The target is an HTH hxlR-type domain-containing protein from Pseudomonadota.

Target sequence: MKEPPYITPELHDAMRGVMVYVGGKIDSSKCPVRDVMDHIGDKWSSLLMVALGTRPHRFGELKRAVPDISQRMLTQTLRDLQADGLVSRHVFPTVPPSVEYRLTPMGESMMPPLMELMKWAAENHARIRQARLDFAESAAA

Starting nanobody, numbered sequentially along the chain: QLQLVESGGGLVQAGGSMRLSCAASRNLTIILVGWHRQAPGKQRELVAKILLRYPYYADSVKGRFTISRDNTKNTVYLQMNSLKVEDTAVYYCAATVLSPWKTYWGQGTQVTVSS

Computed backbone of the complex, before any changes:
């Protein structure tokens, strides 16, 4: 059987030990994929990381880059990304003090896979919308 | 709405250098920005772009052109060195903004390379 192009020796090595067993069963609470996806799999985290991938941003700049996020949600999402070590908050000694958010080195390392997902989304959005219409038509019949 | 204004074009001798500028009217989060060119009777072609922070160059300009961005001035530059007659074209700036997800184009600036 021929492997798909996205299955590489490097991926095999990286995915070593992803499965965690407890008493002969998979313990999903210790799955690194699930743990990471629970935090960065939401739309706010992904959009904010993309914005920060372009340059450092101040809070107001992030609010404008993702205008449908509430201030409360923006604050919470930034706090969560900081707690995960993906984003850092920098205070500059200006008058008044200025604050910037930046990707950490770990946050930067996540950008390549995130950008591949965005590329796929951009390329397939029209096809997904058509599939939704087709499904709705089929379900109504 | 984003307005893009190109400047810096003109007439230059082959082998010379020129720098194009593309000024954005607002400080939006731009995920993709770059330069395209269109010679008379030809299709518009990509010259150089920046995706997030990562530059890409068409093979015909690699080593001669450099794209860069100054976020404090909302401006993107194209430094063109070792210019050839084949580089003669109208150069357009294009930017794709994160929100709204939309691509904006400038009006173009003429670059003419004489032998």
């Amino acid at each position: 059987m021929k492997e798909p192009p996205y299955i590489t020796p490097e991926l095999h090595d990286a995915m070593r030990g992803v499965m965690v067993y407890v008493g002969g069963k998979i313990d999903s609470s210790k799955c690194p994929v699930r743990d990471v996806m629970d935090h960065i799999g939401d739309k706010w985290s992904s959009l904010l990381m993309v914005a920060l991938g372009t340059r450092p941003h101040r809070f107001g700049e992030l609010k404008r880059a993702v205008p449908d996020i509430s201030q409360r949600m923006l604050t919470q999402t930034l706090r969560d990304l900081q707690a995960d070590g993906l984003v850092s908050r920098h205070v500059f000694p200006t008058v008044p003090p200025s604050v910037e958010y930046r990707l950490t080195p770990m946050g930067e390392s996540m950008m390549p896979p995130l950008m591949e997902l965005m590329k796929w989304a951009a390329e397939n959005h029209a096809r997904i919308r058509q599939a939704r219409l087709d499904f709705a038509e089929s379900a109504a019949a | 709405q984003l307005q893009l204004v190109e400047s810096g074009g003109g007439l230059v001798q082959a082998g010379g250098s020129m720098r194009l500028s593309c000024a954005a009217s607002r400080n939006l989060t731009i995920i993709l920005v770059g330069w395209h060119r269109q010679a008379p009777g030809k299709q518009r072609e990509l010259v150089a772009k920046i995706l997030l922070r990562y530059p890409y160059y068409a093979d015909s300009v690699k080593g001669r052109f450099t794209i860069s961005r100054d976020n404090t001035k909302n401006t993107v530059y194209l430094q063109m060195n070792s210019l050839k007659v084949e580089d003669t074209a109208v150069y357009y700036c294009a930017a794709t903004v994160l929100s709204p997800w939309k691509t904006y184009w400038g009006q173009g600036t003429q670059v003419t390379v004489s032998s």

Structures and outcomes here are all computed, with every verdict coming from a prediction rather than an assay.

## Trial 1: Positions 29 and 99

How does T29→E/S99→M alter the binder's interaction with the target? The interaction is predicted to weaken. CDR1 gains a negative charge and CDR3 a longer, nonpolar side chain, but neither design can be placed reliably on the target, so contacts offer no explanation. The starting design remains the incumbent.

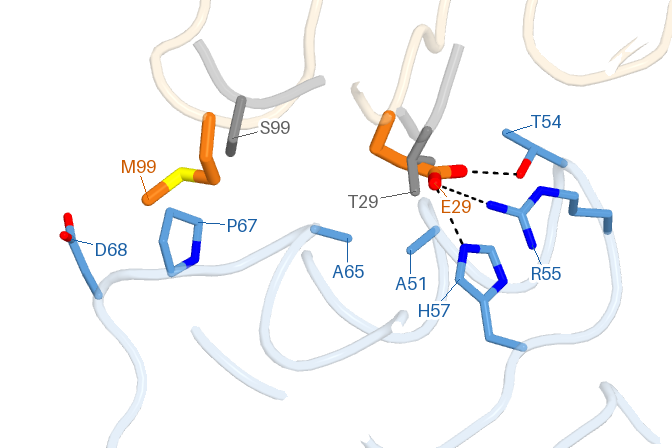
T29→E/S99→M near target A51, R55, H57 and P67, with old side chains gray, new ones orange and target residues blue. These views use one predicted model apiece and draw its polar contacts as dashes; the text goes by what most predictions agree on, which may be fewer bonds.

## Trial 2: Position 31

Should I31→L go into affinity maturation? No; it is predicted to undermine binding. The substitution only moves a branch on a nonpolar CDR1 side chain, and the binder's placement is uncertain before and after.

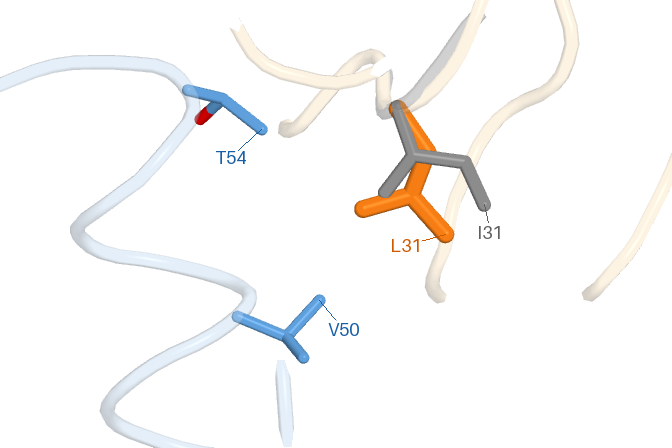
I31→L beside target V50 and T54.

## Trial 3: Positions 29 and 52

Is T29→Q/L52→S a gain or a loss for binding? A predicted loss, so both are dropped. CDR1 gets a longer polar side chain, while CDR2 trades a hydrophobic one for a small hydroxyl. Without a trustworthy pose, the cause stays open.

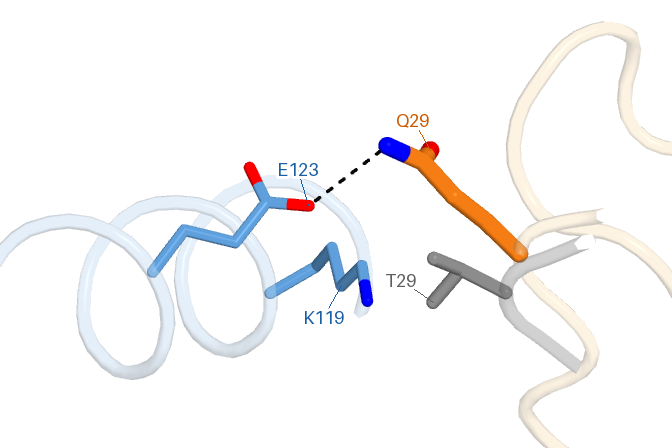
T29→Q with target K119 and E123, the old binder laid onto the new pose.

## Trial 4: Position 29

What does T29→Q alone do to the interaction? The modelled interaction is diminished, and the incumbent stays. Glutamine is therefore unfavorable even with binder L52 intact, though there are no dependable contacts to say why.

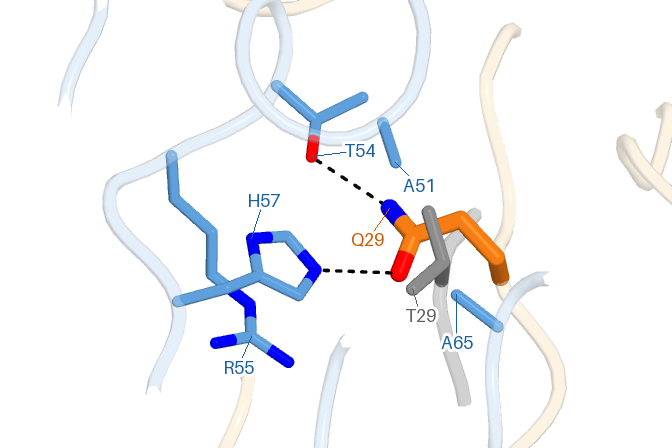
T29→Q among target A51, T54, R55, H57 and A65.

## Trial 5: Positions 53 and 98

Should R53→S/L98→F be carried forward? No; binding is expected to suffer. The pair removes a positive charge from CDR2 and adds an aromatic ring to CDR3. The pose is still unresolved, and neither substitution can be singled out.

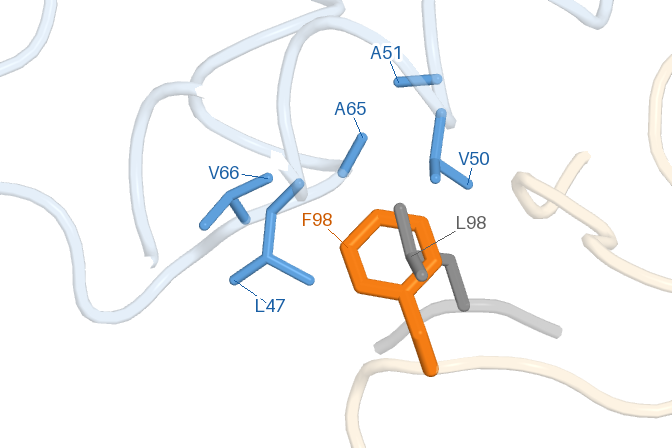
L98→F near target L47, V50, A51, A65 and V66.

## Trial 6: Positions 30 and 99

Does binding gain or lose from I30→Q/S99→I? It loses in the prediction, leaving the incumbent in place. CDR1 becomes more polar and CDR3 more hydrophobic, but where either loop meets the target is unclear.

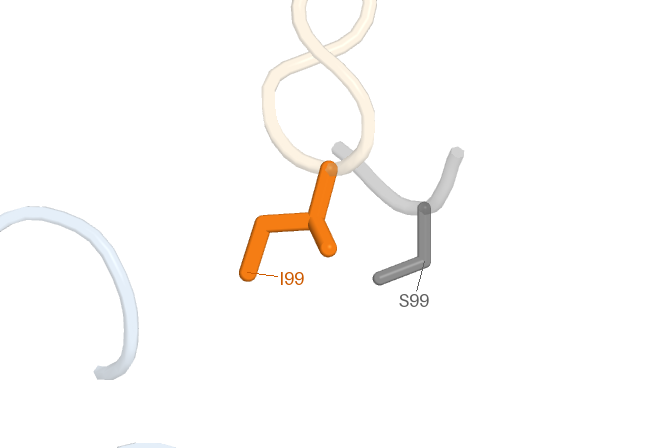
S99→I, the old binder laid onto the new pose, with no target residue close enough to draw.

## Trial 7: Positions 53 and 99

How does R53→K/S99→M change the interaction? The predicted interaction is enhanced, and this variant becomes the incumbent.

A well-defined pose now emerges. In CDR2, K53 forms a salt bridge with target E108. In CDR3, M99 rests against target L47 and V66, nonpolar partners that plausibly suit methionine better than serine. The credit belongs to the pair, since neither is tested alone and S99→M is also part of the losing first trial.

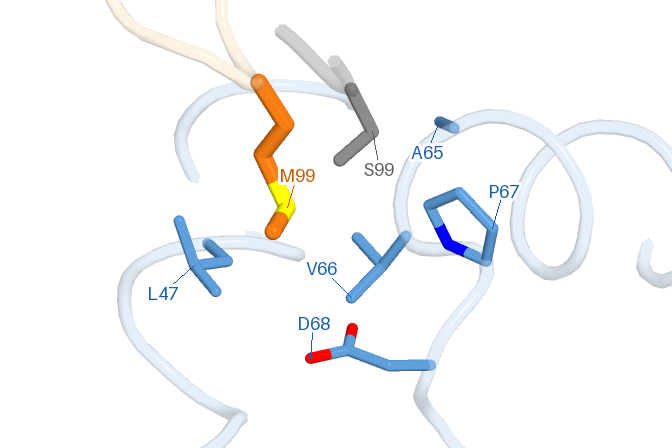
S99→M beside target L47, V66 and P67.

## Trial 8: Position 52

Does L52→F belong in affinity maturation? No; it is predicted to undermine binding severely. The incumbent's L52, in CDR2, nestles against target G53, T54 and M115. With phenylalanine, the binder no longer settles convincingly on the target. Both side chains are hydrophobic, which suggests that the larger, flat ring is a poor fit here.

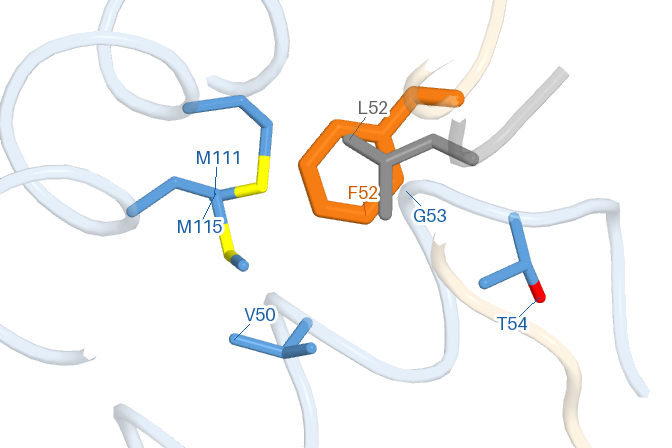
L52→F among target G53, T54, M111 and M115.

## Trial 9: Positions 53 and 54

Is K53→R/Y54→R a gain or a loss? Seemingly neither; predicted binding is about the same, and the incumbent stays.

In CDR2, R53 preserves the salt bridge to target E108 and adds contact with target T54, which binder L52 stops touching. Binder Y54's hydrogen bond to E108 disappears, and R54 finds no stable partner. Either that bond matters little or the gains and losses cancel.

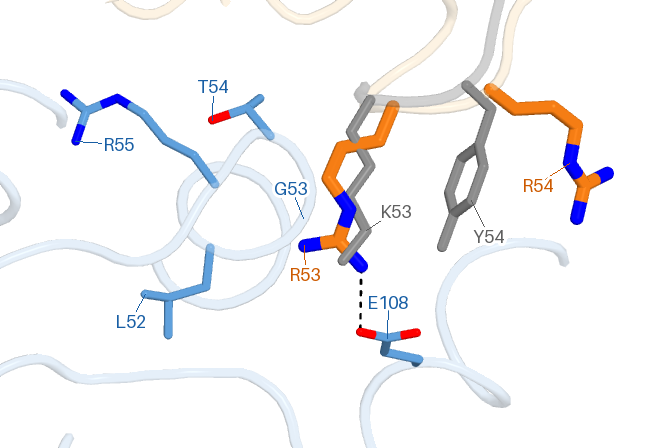
K53→R/Y54→R near target T54, R55 and E108.

## Trial 10: Positions 53 and 99 again

How does K53→S/M99→Y affect the interaction? The computed interaction weakens, so neither is kept. Serine cannot replace binder K53's salt bridge to target E108, and tyrosine puts a rigid ring where flexible M99 meets target L47 and V66. Either could be responsible, and the new pose is too uncertain to tell.

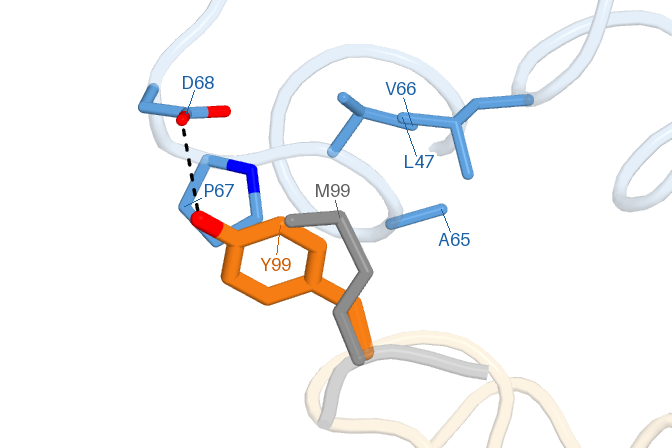
M99→Y near target L47, V66, P67 and D68.

## Trial 11: Position 101

Should W101→N go forward? No; it is expected to reduce binding. W101, in CDR3, lies against M118 and A122 on a target helix. Small, polar asparagine probably cannot cover that nonpolar surface as tryptophan does, although the variant has no reliable pose to confirm this.

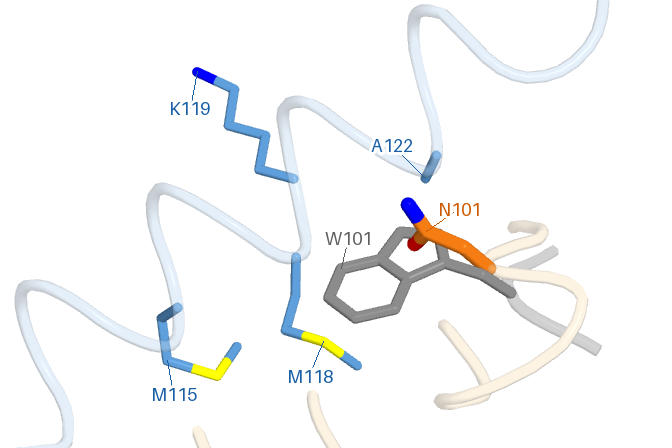
W101→N laid onto the earlier design's pose, with target M115, M118, K119 and A122.

## Trial 12: Position 32

Would L32→E be a gain or a loss for binding? A large predicted gain, making this the new incumbent.

L32, in CDR1, has no consistent target contact, and E32 only grazes target K119. Binder N71 also loses its contact with target R55. A negative charge near lysine may be more favorable than an unpartnered leucine, but such slight contact does not explain the size of the gain.

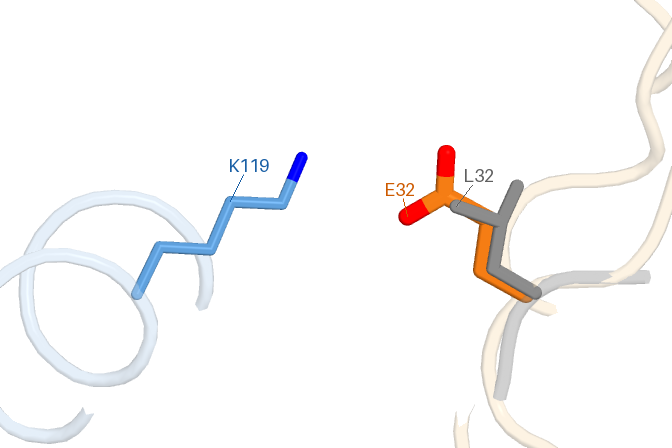
L32→E near target K119.

## Trial 13: Positions 99 and 101

What does M99→Y/W101→F do to the interaction? It is diminished in the prediction, and the incumbent holds.

In CDR3, Y99 keeps methionine's contact with target L47, reaches P67 and D68, and hydrogen-bonds to D68. Binder E32 also gains a salt bridge to target K119. F101 still touches target M118, K119 and A122, but loses tryptophan's contact with M115. The smaller ring may cost more than the new bonds repay, though Y99 could also be at fault.

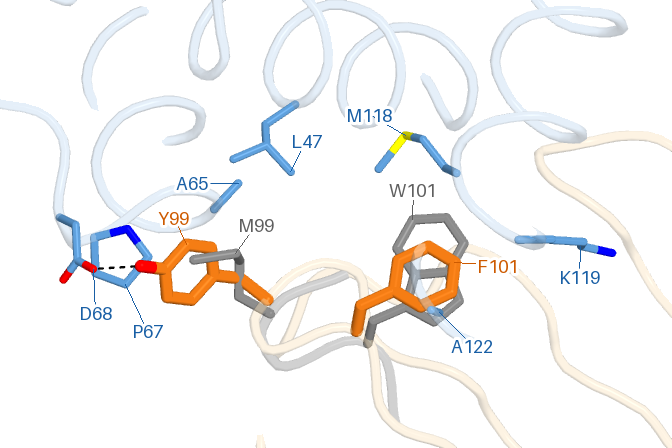
M99→Y/W101→F with target L47, P67, D68, M118, K119 and A122.

## Trial 14: Positions 51 and 101

Is L51→N/W101→Y worth taking into affinity maturation? No; predicted binding falls sharply. In the incumbent, CDR2's L51 brushes target M115 and K119, while W101 covers both, along with M118 and A122. The variant cannot be placed with confidence. Making both side chains more polar may disrupt this shared patch, but their effects cannot be separated.

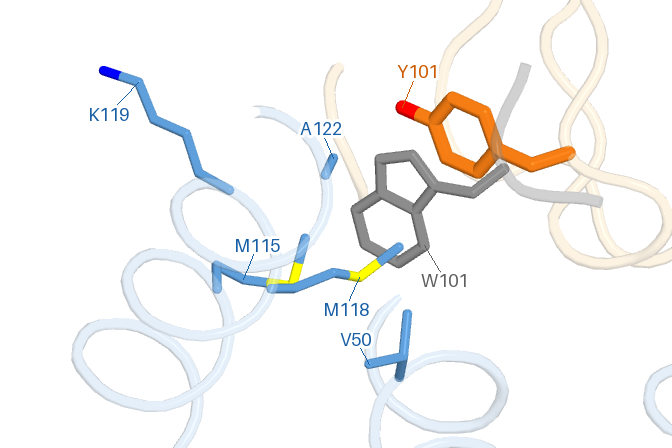
W101→Y near target M115, M118, K119 and A122.

## Trial 15: Positions 29 and 54

Does T29→E/Y54→K come out as a gain or a loss? A predicted gain, and both substitutions join the incumbent.

Binder T29 touches only target A51. E29 keeps that contact, packs against target H57 and A65, hydrogen-bonds to T54 and H57, and forms a salt bridge with R55. Binder I31 also gains contact with target T54. In CDR2, K54 gives up tyrosine's hydrogen bond to target E108 and makes no lasting contact.

Glutamate's network is the likelier source of the gain, though it is not isolated. T29→E is also part of the first trial's loss, so its value may depend on the surrounding sequence.

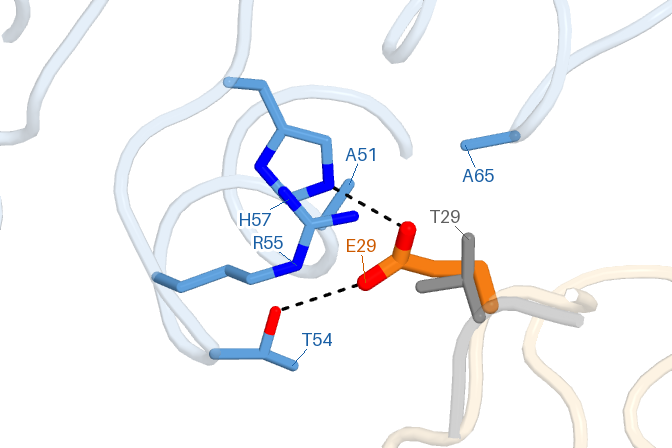
T29→E among target A51, T54, R55, H57 and A65.

## Trial 16: Position 49

How does K49→D alter the interaction? The predicted interaction is greatly diminished, so K49 stays.

This CDR2 lysine sits close to target K119, and reversing its charge might seem a way to relieve repulsion. Yet D49 makes no steady contact, and binder L51 loses its packing against K119. Perhaps K49 helps organize the binder's own surface; the contacts alone do not account for so large a loss.

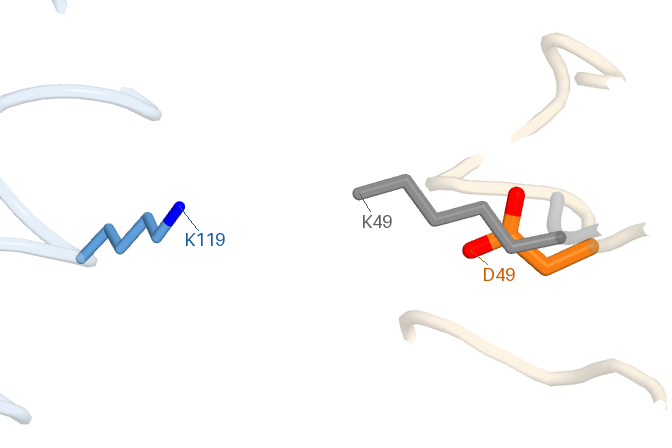
K49→D near target K119.

## What the target favors

The best design carries T29→E/L32→E/R53→K/Y54→K/S99→M. It has a confidently modelled interface and is predicted to bind far better than the start.

Final sequence: QLQLVESGGGLVQAGGSMRLSCAASRNLEIIEVGWHRQAPGKQRELVAKILLKKPYYADSVKGRFTISRDNTKNTVYLQMNSLKVEDTAVYYCAATVLMPWKTYWGQGTQVTVSS

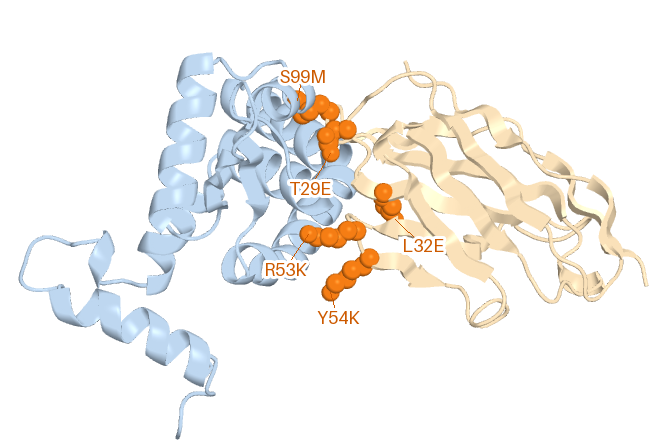
The final complex, with the target pale blue, the binder pale orange and side chains that differ from the start as orange spheres.

The predictions favor a hydrophobic center with well-fitted side chains. Binder L52 meets target G53, T54, M111 and M115, while binder W101 covers target M115, M118, K119 and A122. Binder I31, L98 and M99 extend the packing across target L47, V50, A51, T54, A65 and P67, and binder L51 leans on target K119.

Around that center, they favor complementary charges: glutamate at binder position 29 for target R55 and its polar neighbors, glutamate at 32 near target K119, and a positive side chain at 53 for target E108. Binder position 54 appears not to need a target contact.

They disfavor phenylalanine at binder position 52, asparagine at 101 and aspartate at 49, as well as glutamine at 29 and leucine at 31 in the starting design. Serine at 53, tyrosine at 99, asparagine at 51 and smaller aromatics at 101 are also suspect, though each is tested only alongside another substitution.